# Substitutions in a minibinder against a glutaredoxin-dependent peroxiredoxin

The target is a glutaredoxin-dependent peroxiredoxin from the plant group Pentapetalae: MAPIAVGDVLPDGTLSYFDADDKLQQVSVHSLAAGKKVIIFGVPGAFTPTCSLKHVPGFIEKAGELKSKGVDEIICISVNDPFVMKAWTKTYPENKDVKFLADGSATYTHALGLELNLGDKGLGTRSRRFALLVDDLKVKAANVESGGEFTVSSADDILKAL

The starting binder has 79 residues: GLRRYRRLARALERAVDEGDFELAAVLFKQVVEAYMEAVANGDLKGYVDDRYISDETYERVKRFMRENYGEDEVEAYFL

Predicted starting complex, target first:
């Protein structure tokens, strides 16, 4: 798959999470994003150091500023099952603005064209690091890393596109 | 836990400011370990506010480790 790019229509797909009642839910990406301005950012894996110490904290810290500029939703996805994502989400107890969604089979990451093969590192198929700004399903910014680098995909980088 | 993380993060910032990158690399690994211990112990209340290592420190340690450590070890610490 060619990587998602500015001007593309955001593909639909199904992601999963545990809700407040601890029930496993599935949600369509189009249902989250249609008619809205959303940020979707992706990480190589829950609990990995850059994801946990830099990428996610940056979006949590900047969420108020992002929402003041019209962002309706801020979504983090990772190729991890919803049990792992649930445990990882608990490491941010002060978070109220970032939604964590699981792409456990990597099917949505594949549809975005952002798969990263980390099989030789014992991590399997994962996601390249990225941040998308999407307005009513149209991709307005596509800040995609070549792998797990953290050079273009921060919350501050998305702010430049707002 | 969180107290150990805070102490290590401050030591890391100082080591980078002083140009002691061999010490900084050791401390960065310990920062990652302290994070994992905090997760394991459920000791993360308020962690987001204090865990954020400055971008400058992060990039300078990453550059040193990339130049001086094996590819697999560096990738593990910077994913």
């Amino acid at each position: 798959m060619a990587p998602i790019a500015v001007g593309d229509v955001l593909p639909d797909g199904t992601l999963s999470y545990f809700d407040a009642d601890d029930k496993l839910q599935q949600v369509s990406v189009h249902s989250l994003a249609a008619g809205k301005k959303v940020i979707i950012f992706g990480v190589p894996g829950a609990f990995t150091p850059t994801c946990s110490l830099k990428h996610v904290p940056g979006f949590i810290e900047k969420a108020g500023e992002l929402k003041s500029k019209g962002v309706d939703e801020i979504i983090c996805i990772s190729v991890n099952d919803p049990f792992v994502m649930k445990a990882w989400t608990k490491t941010y107890p002060e978070n109220k603005d970032v939604k964590f969604l699981a792409d456990g089979s990597a099917t949505y990451t594949h549809a975005l064209g952002l798969e990263l093969n980390l099989g030789d590192k014992g991590l399997g198929t994962r996601s390249r690091r990225f941040a998308l700004l999407v307005d009513d399903l149209k991709v307005k910014a596509a800040n995609v890393e070549s792998g797990g680098e953290f050079t273009v995909s921060s919350a501050d980088d998305i702010l430049k596109a707002l | 836990g969180l107290r150990r993380y805070r102490r290590l993060a401050r030591a890391l910032e100082r080591a980078v400011d002083e140009g002691d990158f061999e010490l900084a690399a050791v401390l960065f690994k310990q920062v990652v370990e302290a994070y994992m211990e905090a997760v394991a112990n459920g000791d993360l209340k308020g962690y987001v506010d204090d865990r954020y290592i400055s971008d400058e420190t992060y990039e300078r340690v990453k550059r040193f480790m990339r130049e001086n450590y094996g590819e697999d070890e560096v990738e593990a610490y910077f994913l």

The target site centres on a helix bearing Pro49, Thr50, Cys51, Ser52, Leu53, Lys54 and Pro57. Nearby loops offer nonpolar Phe47, Leu118 and Leu123 alongside charged Glu94, Lys121 and Glu149.

All structures and binding outcomes here are computed, not measured. Each candidate is made from, and compared with, the best binder so far, called the reference.

## Candidate 1: tyrosine in place of Met36, valine in place of Tyr47

These substitutions make the binder superior to the reference in predicted binding. Met36 only grazes target Phe47, whereas tyrosine hydrogen-bonds to its backbone. Binder Val47 gives up the old ring's packing against target Leu53 and brushes Pro57 and Glu94. The new bond may explain the gain, but neither substitution is tested alone. Both are kept.

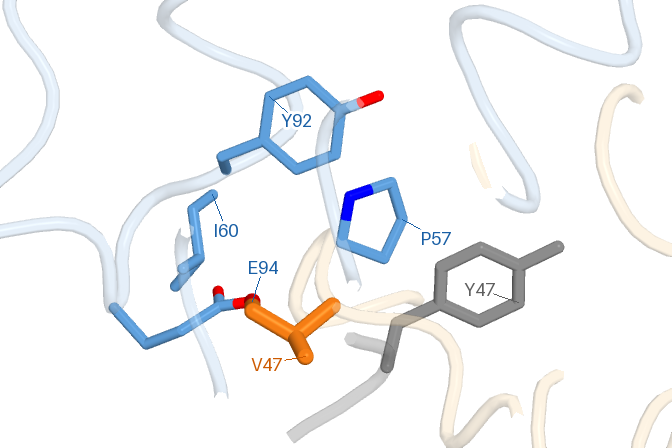
Valine (new, orange) in place of Tyr47 (old, gray), with target Pro57, Ile60, Tyr92 and Glu94 in blue. Each close-up shows one of several predicted models, with close polar atoms joined by dashes; the text goes by what most predictions agree on, which may be fewer bonds.

## Candidate 2: serine in place of Tyr35, arginine in place of Glu59

For this pair, predicted binding is sharply down. Binder Tyr35 lies against target Ser52 and Leu53, while binder Glu59 sits near the like-charged target Glu149. Losing the ring plausibly outweighs any relief of repulsion, though the candidate cannot be placed reliably on the target. The reference stands.

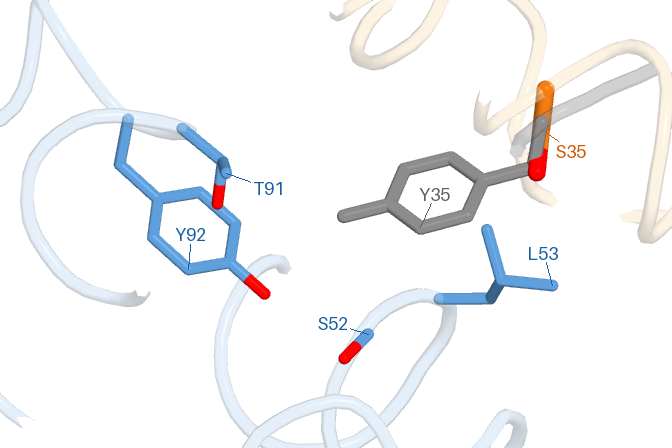
Serine in place of Tyr35, with target Ser52 and Leu53.

## Candidate 3: leucine in place of Tyr35, phenylalanine in place of Ile53

This binder is expected to bind less avidly than the reference and is dropped. Its position on the target is also uncertain. Leucine may fit the Tyr35 site poorly despite being hydrophobic, or phenylalanine may disturb the backbone hydrogen bond from binder Ile53 to target Lys54.

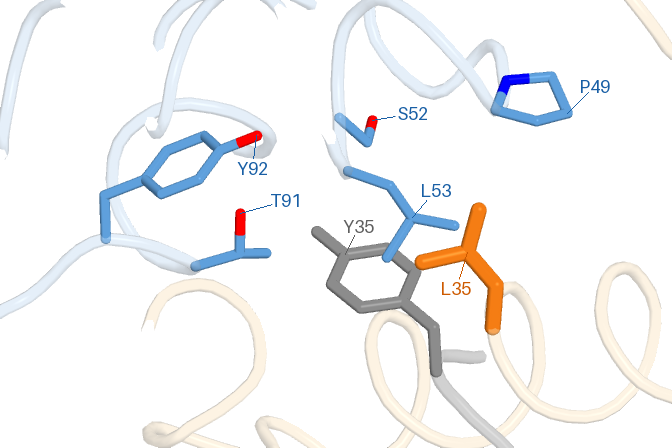
Leucine in place of Tyr35, with target Pro49, Ser52 and Leu53.

## Candidate 4: leucine in place of Ala76

Against the reference, this substitution gives better computed binding. Alanine only skims target Pro49, but leucine reaches target Lys121 and Leu123. Lysine has a long hydrocarbon stem beneath its charge, so both partners probably reward the added nonpolar surface. Leu76 is carried forward.

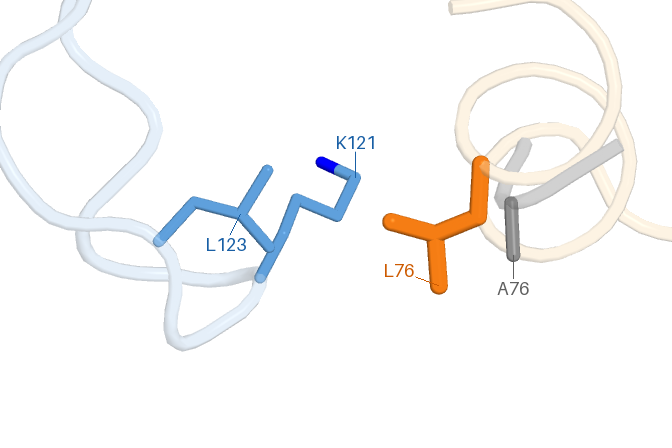
Leucine in place of Ala76, with target Lys121 and Leu123.

## Candidate 5: tyrosine in place of Leu76

As modelled, this variant seems to bind about as strongly as the reference. Tyrosine loses the packing against target Lys121 and Leu123 and only grazes Pro49. The contacts do not explain why that costs so little. Leucine stays.

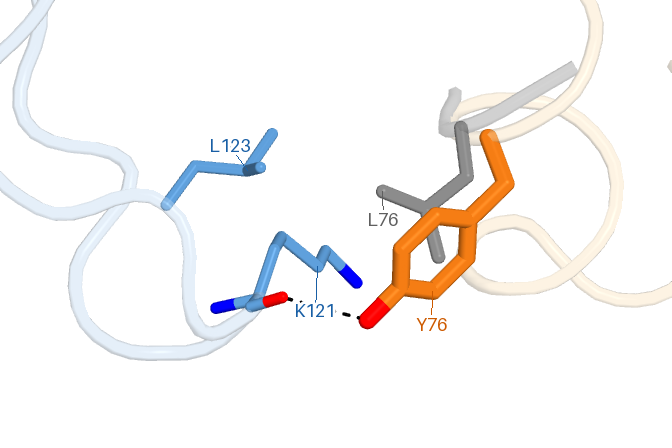
Tyrosine in place of Leu76, with target Lys121 and Leu123.

## Candidate 6: asparagine in place of both Lys45 and Leu79

This variant's predicted affinity sinks far below that of the reference, which stands. Binder position 45 makes little contact either way. At the binder's C-terminus, Asn79 preserves the backbone hydrogen bonds to target Thr48, Thr50 and Cys51, but loses leucine's packing against Thr48 and Leu118. A polar amide probably suits this largely nonpolar patch poorly.

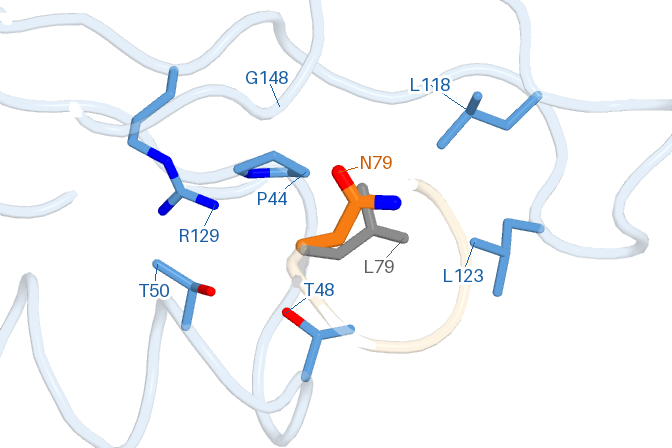
Asparagine in place of Leu79, with target Pro44, Thr48 and Leu118.

## Candidate 7: serine in place of Tyr35, lysine in place of Asp50

These substitutions make the binder far inferior to the reference in predicted binding, and neither is kept. Binder Asp50 lies near target Glu61, so a positive charge looks helpful, but no dependable complex emerges. As in candidate 2, removal of the Tyr35 ring is the likely cause.

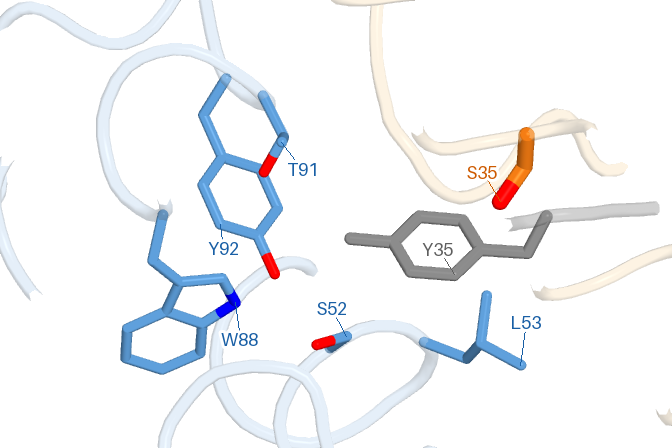
Serine in place of Tyr35, with target Ser52, Leu53 and Trp88.

## Candidate 8: glutamate in place of Val26, isoleucine in place of Asp50

For this pair, predicted binding is up. Binder position 26 has no lasting target contact before or after. Isoleucine removes a negative charge near target Glu61 and rests against target Leu53 and Pro57, plausibly trading repulsion for hydrophobic contact. Binder Val47 also settles against target Pro57 and Ile60, its backbone hydrogen-bonding to Glu94. Both substitutions are kept.

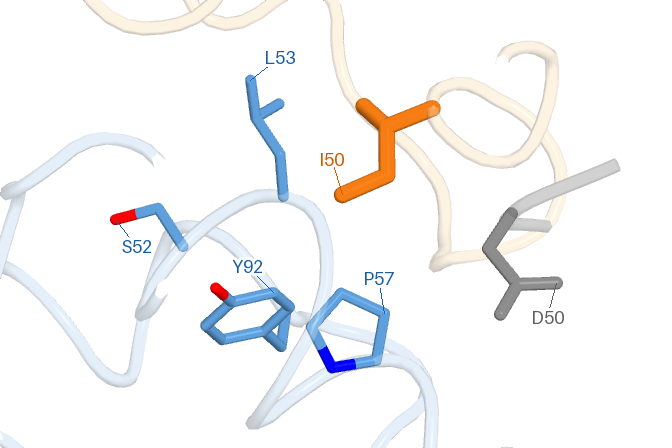
Isoleucine in place of Asp50, with target Leu53 and Pro57.

## Candidate 9: tyrosine in place of Glu73, serine in place of Leu79

This binder is expected to bind far less avidly than the reference and is discarded. Binder position 73 has no regular partner in either form. Ser79 keeps the backbone hydrogen bonds but no longer packs against target Pro44 or Leu118, suggesting that those bonds alone are insufficient. Binder Val47 also loses its recent contacts.

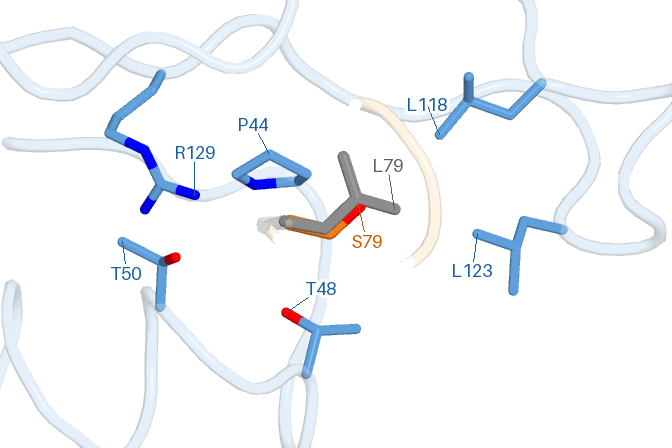
Serine in place of Leu79, with target Pro44, Thr48 and Leu118.

## Candidate 10: lysine in place of Leu44, valine in place of Glu59

Against the reference, this pair gives roughly equivalent computed binding. Lysine leans on target Pro93, which leucine only brushes, and valine removes a like charge near target Glu149. Binder Val47, however, trades target Pro57, Ile60 and Glu94 for Thr91, so gains and losses may cancel. The reference is unchanged.

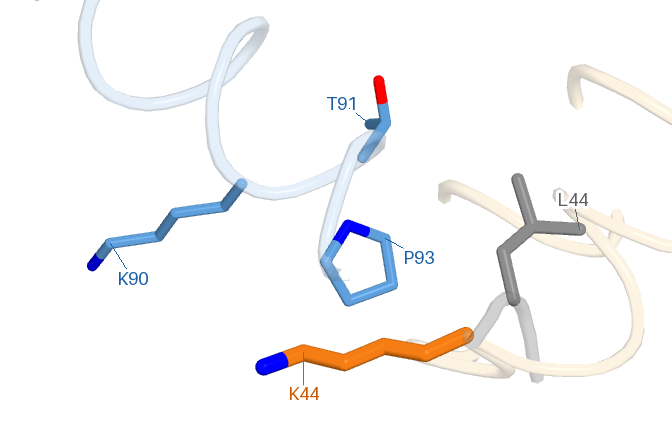
Lysine in place of Leu44, with target Lys90, Thr91 and Pro93.

## Candidate 11: methionine in place of Tyr36, glutamate in place of Val39

This variant's predicted affinity falls far below that of the reference. Methionine forfeits the hydrogen bond to target Phe47. Glutamate engages target Phe47 and Thr91 more than valine does and hydrogen-bonds to Ser52, but shielding its charge from water may cost more than these contacts return. Neither substitution is kept.

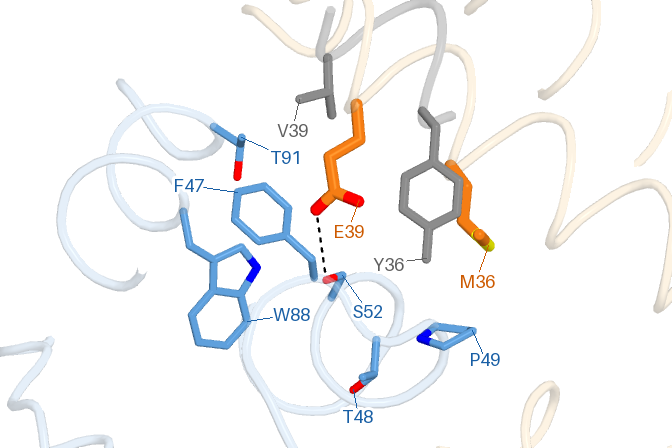
Methionine in place of Tyr36 and glutamate in place of Val39, with target Phe47, Ser52 and Thr91.

## Candidate 12: tryptophan in place of Ile53, asparagine in place of Tyr77

These substitutions leave the binder far inferior to the reference in modelled binding, and both are dropped. Tryptophan presses against target Leu53 and Lys54, but the backbone hydrogen bond to Lys54 disappears, as do contacts made by binder Val47. Its bulk may displace the loop. Binder position 77 only grazes the target either way, though it could also contribute.

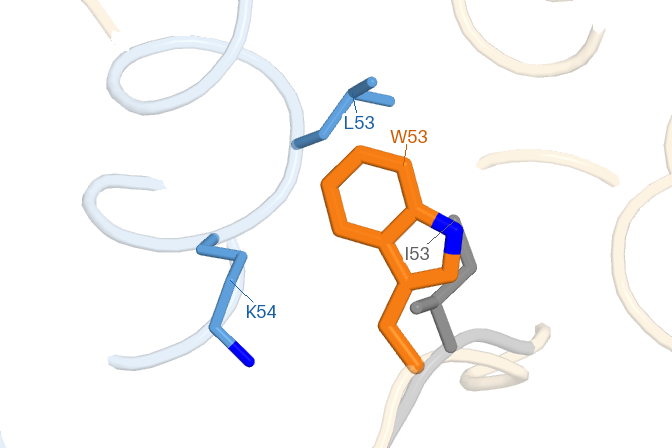
Tryptophan in place of Ile53, with target Leu53 and Lys54.

## Candidate 13: serine in place of Tyr35, Ile50 and Arg51

With these serines, predicted binding is steeply down, and the reference stands. The outgoing side chains together cover target Ser52, Leu53 and Pro57, and the arginine forms a salt bridge with target Glu61. Serines are probably too small to replace them, although the new arrangement is too uncertain to interpret.

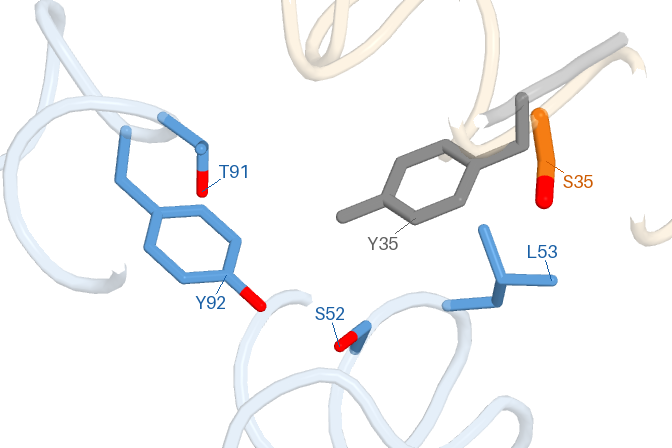
Serine in place of Tyr35, with target Ser52, Leu53 and Tyr92.

## Candidate 14: tyrosine in place of Phe28, arginine in place of Lys45

As modelled, this variant seems to bind more strongly than the reference, and both substitutions are carried forward. The contacts offer no clear reason. Binder position 28 gains only a glancing touch on target Pro49, position 45 loses its light contact with target Pro93 and Glu94, and binder Ile50 loses its packing.

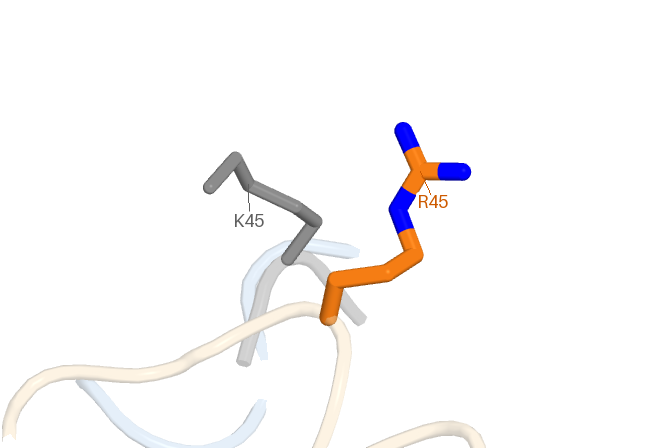
Arginine in place of Lys45, with no target residue close enough to draw.

## Candidate 15: aspartate in place of Glu75, alanine in place of Leu79

This variant's predicted affinity drops far below that of the reference, which stands. Aspartate preserves the salt bridge to target Lys121. Alanine retains backbone hydrogen bonding but loses packing against target Pro44 and Leu118. Lost Leu118 contact is common to all three Leu79 replacements, making it a likely cause, though each comes with another substitution.

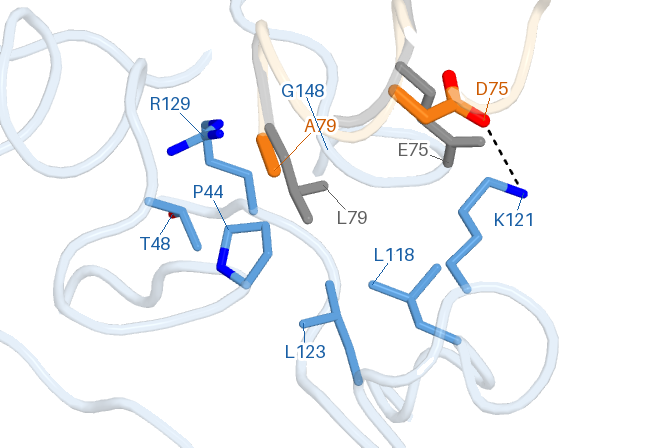
Aspartate in place of Glu75 and alanine in place of Leu79, with target Pro44, Leu118 and Lys121.

## Candidate 16: leucine in place of Val32, asparagine in place of Arg51, alanine in place of Tyr77

Against the reference, this trio gives better computed binding and is kept. Binder positions 32 and 77 meet target Pro49 much as before. In the reference, Arg51 contacts target Leu53, Thr91, Tyr92 and Glu94; asparagine instead hydrogen-bonds to target Glu61. Binder Tyr5 and Ile50 now lie against target Leu53, perhaps using vacated space, but no single substitution can be credited.

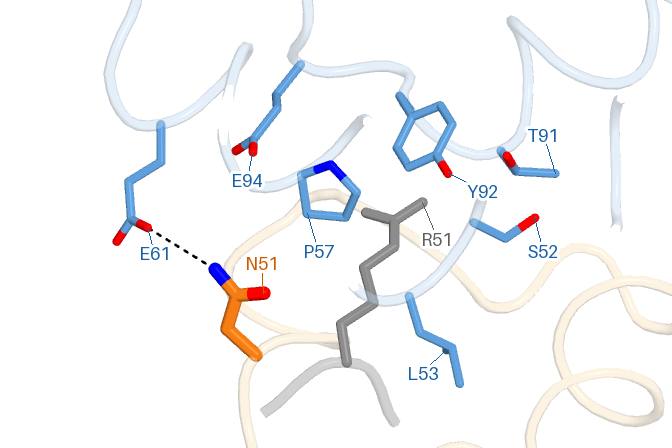
Asparagine in place of Arg51, with target Leu53, Glu61 and Glu94.

## The final binder and what the target favors

Candidate 16 is the best overall, with far better predicted binding than the start and a confidently modelled interface: GLRRYRRLARALERAVDEGDFELAAELYKQVLEAYYEAVANGDLRGVVDINYISDETYERVKRFMRENYGEDEVELAFL

It carries Glu26, Tyr28, Leu32, Tyr36, Arg45, Val47, Ile50, Asn51, Leu76 and Ala77.

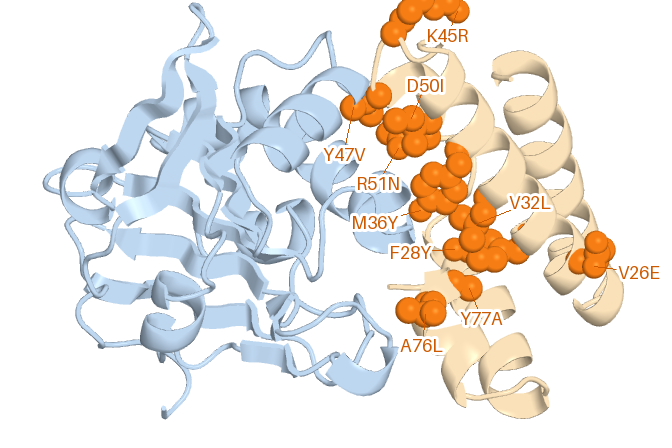
The final complex, with the target pale blue, the binder pale orange and substituted side chains as orange spheres.

The predictions most consistently favor keeping binder Tyr35 against target Ser52 and Leu53, and binder Leu79 against target Pro44 and Leu118, with its backbone bonded around Thr50. They also favor a hydrogen-bonding tyrosine at binder position 36, aliphatic residues at 47 and 50, and leucine over alanine at 76. Only that last gain is isolated, and its packing is not evident in the final complex. Binder Asp55 pairs with target Lys54, and binder Asp72 and Glu75 with target Lys121.

Judging from combined substitutions, the predictions disfavor serine or leucine at binder position 35, small or polar residues at 79, a negative charge at 39 and bulky aromatics at 53.